Client: What surface of the target does the binder cover?

Consultant: The target is the bacterial UPF0235 protein HRbin27_00914. The modelled site spans two helices, neighbouring strands and loops, mixing leucines with polar and charged residues. Every structure and binding outcome here is computed rather than measured.

Client: The target sequence is MSLQLTEHRDGSIEFWVHLQPRAARTELAGLRDGALVVRVQSPPVDGAANEALRRFLAELLHVPSRQIAITAGARCRRKRVRVAGVRASDLRQLTASDADD

The starting nanobody, numbered sequentially rather than by an antibody scheme, is QVQLVETGGGLVQAGGSLRLSCVASGGTSNIFFNGWFRQAPGKERDFVAGIFWGSGYTYYQDSVKGRFTISRDNAKNTVYLQMNSLKPEDTAVYYCKATVIIRTPGILAKEVWGRGTLVTVSS

Modelled complex:
Amino acid sequence: MSLQLTEHRDGSIEFWVHLQPRAARTELAGLRDGALVVRVQSPPVDGAANEALRRFLAELLHVPSRQIAITAGARCRRKRVRVAGVRASDLRQLTASDADD
Amino acid sequence: QVQLVETGGGLVQAGGSLRLSCVASGGTSNIFFNGWFRQAPGKERDFVAGIFWGSGYTYYQDSVKGRFTISRDNAKNTVYLQMNSLKPEDTAVYYCKATVIIRTPGILAKEVWGRGTLVTVSS
């Protein structure tokens, strides 16, 4: 199973996130149905969880948090995320379970 | 356990050049990202340049664009920072950073830092 990515003309990349709040630590927790599973420590208050997700991804991908937007599912655990300033190959590398042949 | 060792710092005249090296050892196949950061006395540690290990994609702080170049040699597990047209404002301790991905049942990201190398640019 690989991360399903949408690449836009402006170089930004979109993908689904399955967000799990109230976690013991903030971490990537794998893939589910082509979506990135992310755990965050924040309480399950919509704004706090969304901000924790954006902060985590910004730190992980080394882009400013303003380059990360939640474009759908702001009140849902399944969220659509758009990121500028990274390449699709780098995102796929994060979630590779094995090295490709 | 990834370890990072920086070399190449020293004293240089304004307008001069230095090349910093960051040699990685231990578990280096799990490195996702390398970065150079710097800390001047009394200031916070600031980002300078970064490179994604897999793709080789690079990016830079605006103040160093056109003067500094980050590069990598995967065979030597080494990341370089070529610093040209140095200014007194570039004086700082330069730190190498790696973001290491640990693939257990989950996927964790860990930051590893070198001890730093001092760069002094005299006017």
């Amino acid at each position: 199973m690989s991360l399903q990515l949408t690449e836009h003309r402006d170089g930004s990349i979109e993908f689904w996130v399955h967000l799990q709040p109230r976690a013991a630590r903030t971490e990537l927790a794998g893939l589910r149905d082509g979506a990135l599973v992310v755990r965050v420590q924040s309480p399950p208050v919509d704004g706090a969880a969304n901000e924790a997700l954006r902060r985590f991804l910004a730190e992980l991908l080394h882009v400013p948090s303003r380059q990360i937007a939640i474009t759908a599912g702001a009140r849902c655990r399944r969220k659509r995320v758009r990121v500028a300033g990274v390449r699709a190959s780098d995102l796929r590398q994060l979630t590779a379970s094995d090295a490709d042949d | 356990q990834v370890q990072l060792v920086e070399t190449g710092g020293g004293l240089v005249q304004a307008g001069g050049s230095l090349r910093l090296s960051c040699v990685a050892s231990g578990g280096t196949s799990n490195i996702f990202f390398n970065g150079w950061f710097r800390q001047a006395p009394g200031k916070e540690r600031d980002f300078v340049a970064g490179i994604f290990w897999g793709s080789g994609y690079t990016y830079y702080q605006d103040s160093v664009k056109g003067r500094f170049t980050i590069s990598r040699d995967n065979a030597k597990n080494t990341v370089y920072l070529q610093m040209n047209s140095l200014k007194p404002e570039d004086t700082a301790v330069y730190y190498c950073k790696a973001t290491v991905i640990i693939r257990t049942p989950g996927i964790l990201a860990k930051e590893v830092w070198g001890r730093g190398t001092l760069v002094t640019v005299s006017s």

Each trial alters the parent, the best binder so far. How does I101->L in CDR3 change the interaction?

Consultant: It leaves the predicted interaction about the same. Neither the parent nor this isomer swap has a reliable pose, so there are no contacts to compare.

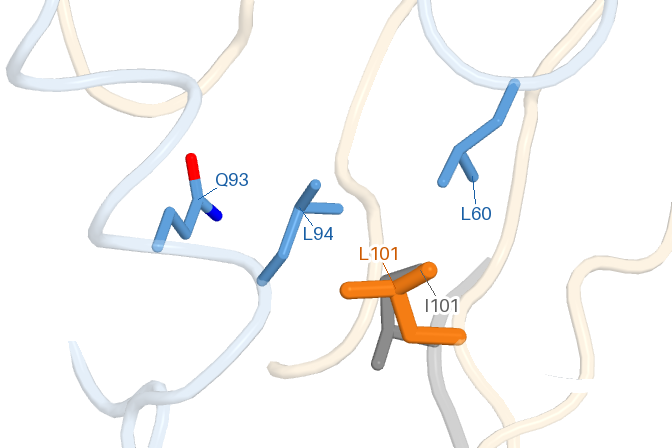
I101->L (old side chain gray, new orange) near target L60, Q93 and L94 (blue). Each close-up shows one of several predicted models, with close polar atoms joined by dashes; the discussion ignores those that don't recur across predictions.

Client: Which way does affinity move with F52->W in CDR2?

Consultant: Downward, in the prediction. The larger ring may be harder to accommodate, but both poses are too uncertain to say.

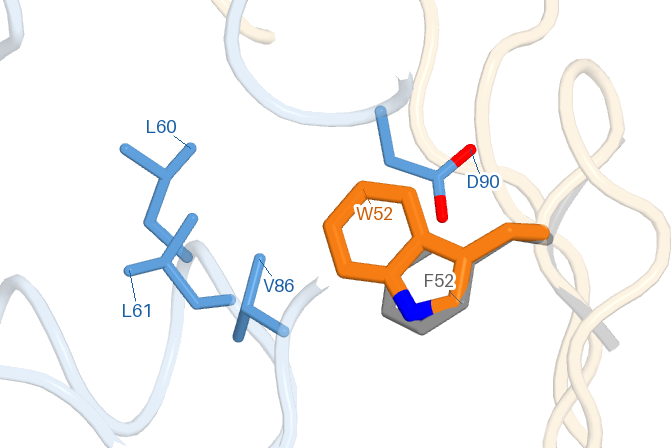
F52->W near target L60, L61, V86 and D90.

Client: Briefly: R103->N in CDR3 and binding?

Consultant: It is predicted to impair it. Asparagine lacks arginine's reach and positive charge, though no dependable contacts show which matters.

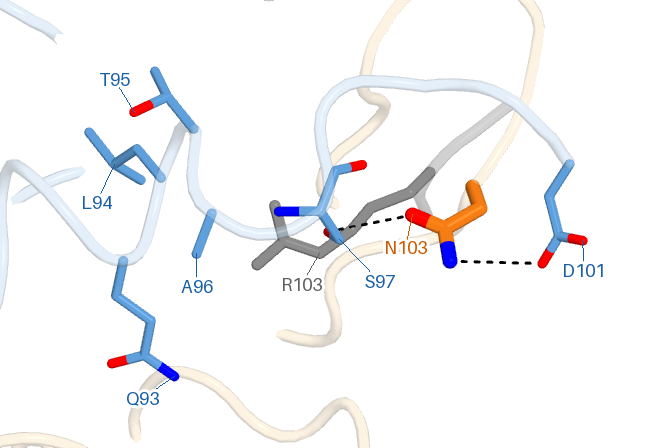
R103->N near target Q93, L94, T95 and A96.

Client: Is G54->N in CDR2 likely to make the binder stickier?

Consultant: No, predicted binding is roughly unchanged. Adding a polar side chain leaves the pose unresolved.

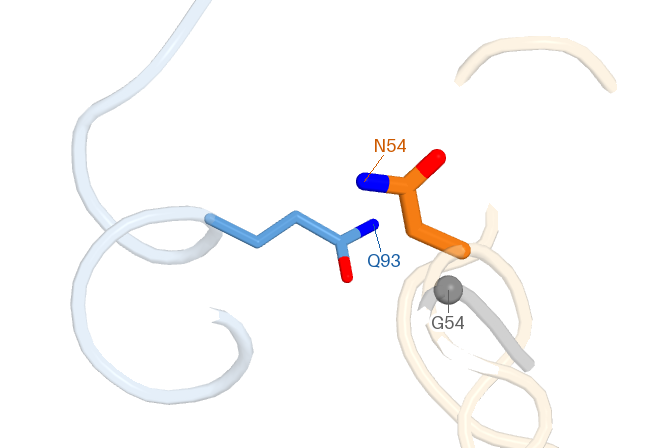
G54->N near target Q93.

Client: Would S55->N in CDR2 help or hurt?

Consultant: Hurt, the prediction says. A small hydroxyl becomes a larger amide, but without a settled pose the cause is unclear.

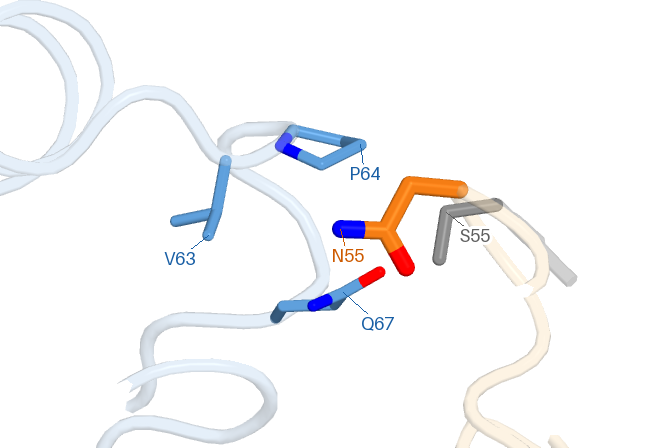
S55->N near target V63, P64 and Q67, with the old binder laid onto the new pose.

Client: Is S55->G with R103->Y an upgrade?

Consultant: No, a predicted downgrade. CDR2 loses a hydroxyl and CDR3 a charge. The pose stays uncertain, and either swap could be responsible.

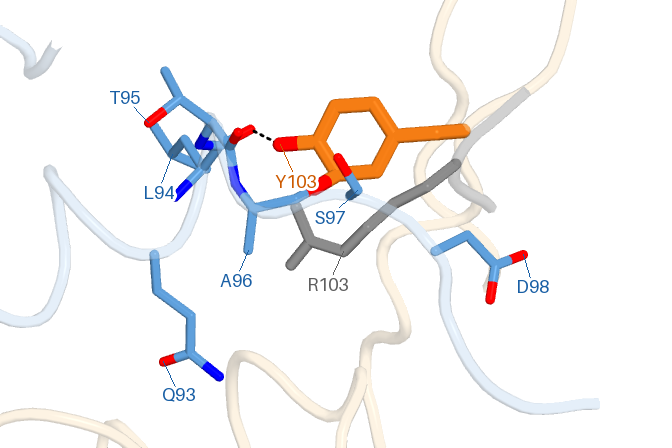
R103->Y near target Q93, L94, T95 and A96.

Client: How do F33->Y in CDR1 and Y59->F in CDR2 together alter the interaction?

Consultant: The computed interaction hardly changes. One ring gains a hydroxyl, another loses one, and no clear pose emerges.

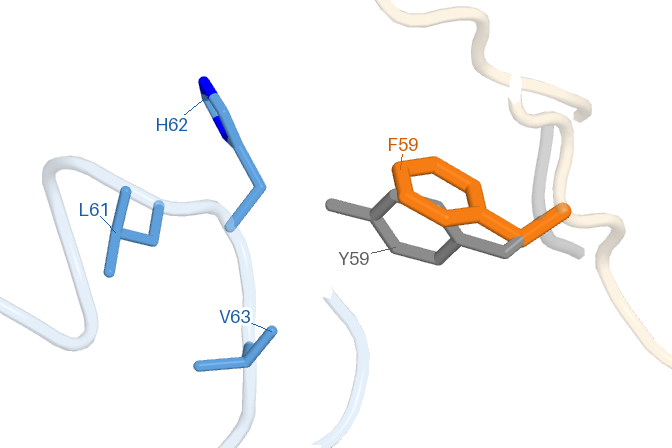
Y59->F near target L61, H62 and V63.

Client: Where does affinity go with N30->S and F33->Y, both in CDR1?

Consultant: It is predicted to stay about level. Both swaps are conservative, and the binder's placement remains doubtful.

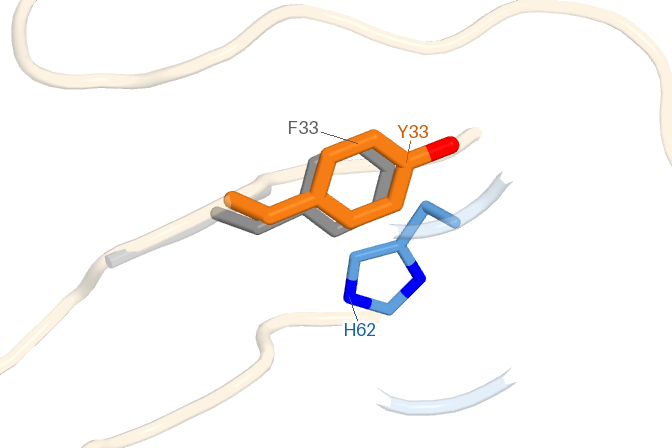
F33->Y near target H62.

Client: Y57->F in CDR2 and binding?

Consultant: No real predicted effect. The hydroxyl seems dispensable in this parent, though neither pose is trustworthy.

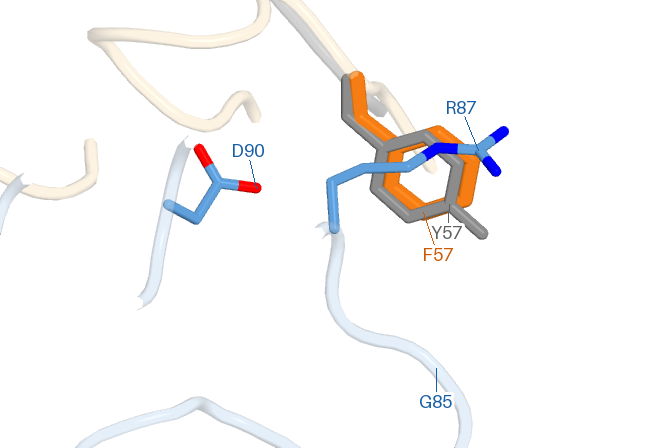
Y57->F near target G85, R87 and D90.

Client: Is Y57->L likely to make it stickier?

Consultant: No, the prediction is much the same. Even losing the ring makes little difference while the pose is unsettled.

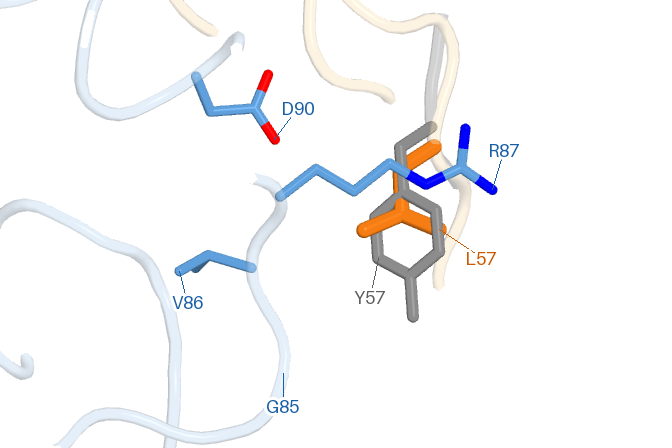
Y57->L near target G85, V86, R87 and D90.

Client: Would G54->T with R103->V help or hurt?

Consultant: The pair is expected to hurt. Both bring in short, branched side chains, and no reliable contacts separate their effects. The starting design remains the parent.

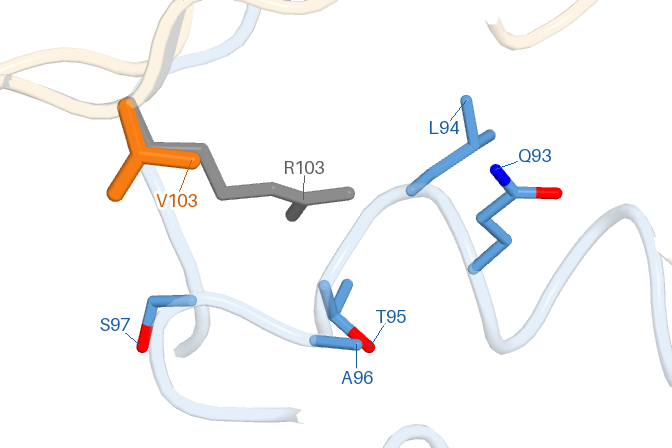
R103->V near target Q93, L94, T95 and A96.

Client: Is F33->K in CDR1 an upgrade?

Consultant: Yes, a predicted upgrade, and it becomes the parent. A credible pose now appears, with binder K33 hydrogen-bonding to the backbone of target E59 and L60. They lie near the end of a helix, where exposed carbonyls would suit lysine's positive tip. That may explain why lysine settles the pose while neither phenylalanine nor tyrosine does.

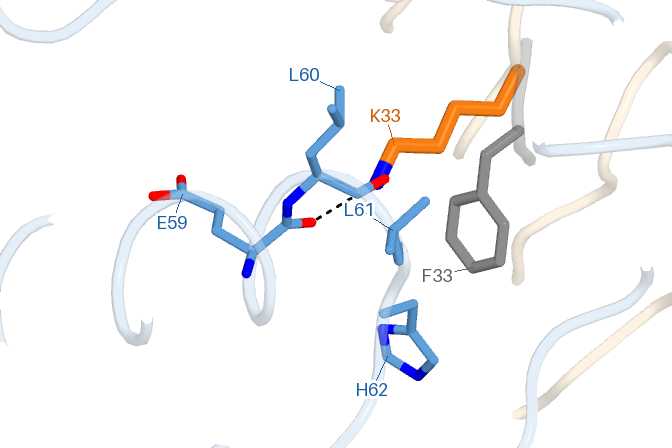
F33->K near target E59, L60, L61 and H62.

Client: How do R103->H and I107->T, both in CDR3, alter the interaction?

Consultant: The predicted interaction is greatly diminished. In the parent, R103 hydrogen-bonds to the backbone of target Q93 and A96 and rests against A96. Binder I107 lies against target L28, G30 and T95, and makes backbone-to-backbone hydrogen bonds with A29 and G30. The variant has no dependable pose. Histidine's shorter reach, threonine's polarity or both could be responsible.

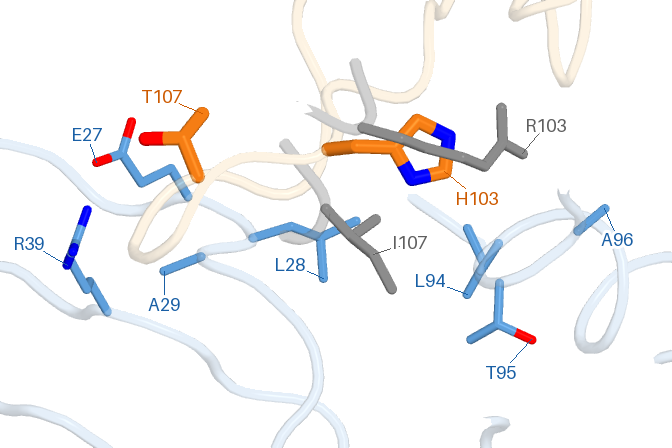
R103->H and I107->T near target L28, A29, T95 and A96, with the variant laid onto the parent's pose.

Client: Which direction does affinity take with F32->L in CDR1?

Consultant: Sharply downward, as modelled. The parent's F32 sits against target L60, D90, Q93 and L94, bridging both helices. With leucine the pose becomes uncertain. Being hydrophobic is apparently not enough here, and the broad, flat ring probably fills the space better.

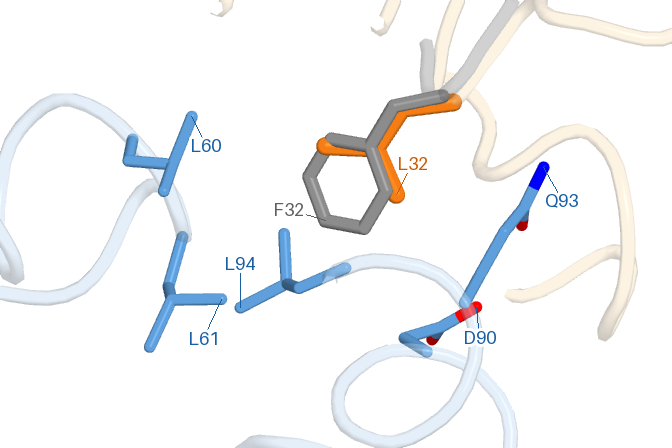
F32->L near target L60, D90, Q93 and L94.

Client: Briefly: G54->A in CDR2 and binding?

Consultant: It greatly improves predicted binding and is carried forward. Binder G54 makes a backbone hydrogen bond to target Q93, whereas A54 nestles against S89 and Q93. Binder R103 also shifts, leaving target A96 and bonding to the T95 backbone. The methyl may fill a small gap and steady the loop. The larger asparagine and threonine bring no such gain, but they sit in a parent without K33, and threonine comes with another swap.

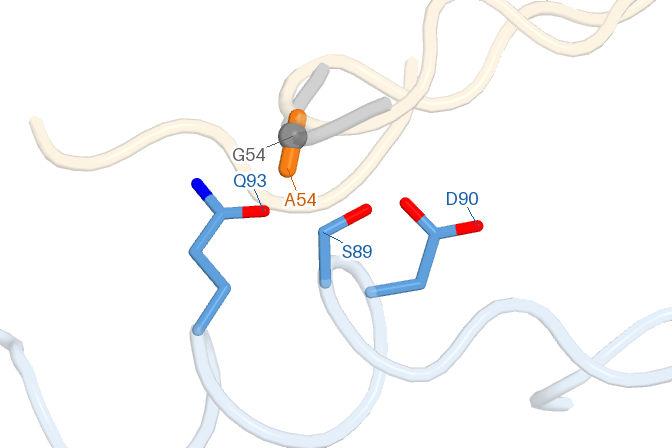
G54->A near target S89, D90 and Q93.

Client: Is R103->M likely to make the binder stickier?

Consultant: No, it is predicted to be far less sticky. The parent's R103 hydrogen-bonds to the target's T95 backbone, and with methionine no convincing pose remains. Methionine is long but cannot donate that bond, while asparagine can donate but is short. Arginine's combination of reach, donors and charge therefore seems to matter.

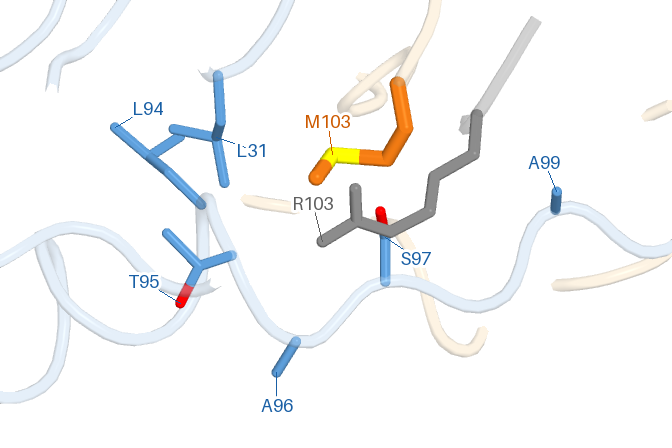
R103->M near target L94, T95, A96 and S97, with the variant laid onto the parent's pose.

Client: Would L108->W with A109->L in CDR3 help or hurt?

Consultant: They help in the prediction, and both are kept. Binder L108 touches target L28 and G30 and makes a backbone-to-backbone hydrogen bond with L28. W108 gives up that bond but covers L28 through L31 and hydrogen-bonds to the L94 backbone. Binder A109 only grazes target L28, while L109 reaches L28, L60 and L94.

Elsewhere, binder G106 gains a backbone bond with target A29, binder R103 trades its bond to target T95 for A96, and binder F32 loses contact with target Q93. Fuller coverage of the leucine patch plausibly explains the gain, but neither swap can be credited alone.

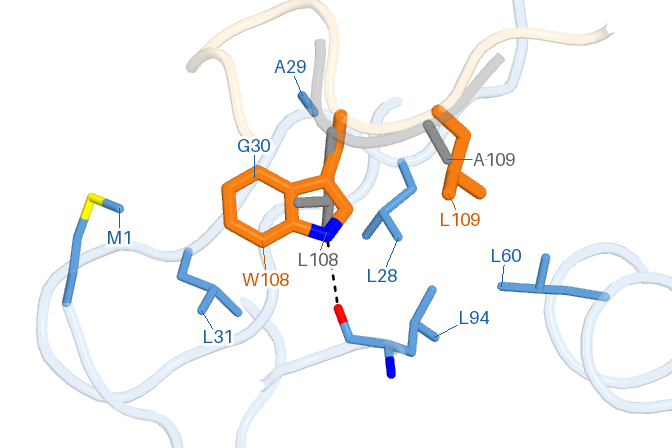
L108->W and A109->L near target L28, A29, G30, L31, L60 and L94.

Client: Which design is best overall?

Consultant: The one carrying F33->K, G54->A, L108->W and A109->L. Its predicted binding is far better than the start's, and its modelled interface is well defined. Its sequence is QVQLVETGGGLVQAGGSLRLSCVASGGTSNIFKNGWFRQAPGKERDFVAGIFWASGYTYYQDSVKGRFTISRDNAKNTVYLQMNSLKPEDTAVYYCKATVIIRTPGIWLKEVWGRGTLVTVSS

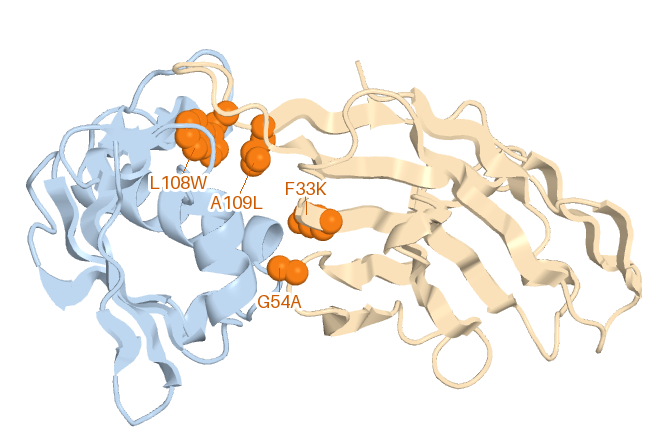
The final complex, with the target pale blue, the binder pale orange and side chains that differ from the start as orange spheres.

Client: So what does this target want from a binder?

Consultant: The predictions favor large hydrophobic side chains over the target's L28, L60 and L94, supplied by binder F32, W108 and L109, with I101 alongside. Around that patch they favor long, positive donors that reach the target's backbone: binder K33 to E59 and L60, and binder R103 to Q93 and A96. Binder position 54 suits a small alanine against target S89 and Q93.

Binder F52, S55, Y57 and Y59 cover the edge around target H62, R87 and D90, with S55 hydrogen-bonding to D90. Evidence on their preferences is weaker, since it comes from uncertain poses, but it argues against tryptophan at 52 or asparagine at 55. Above all, the predictions warn against trading the binder's F32 ring for leucine or giving up R103.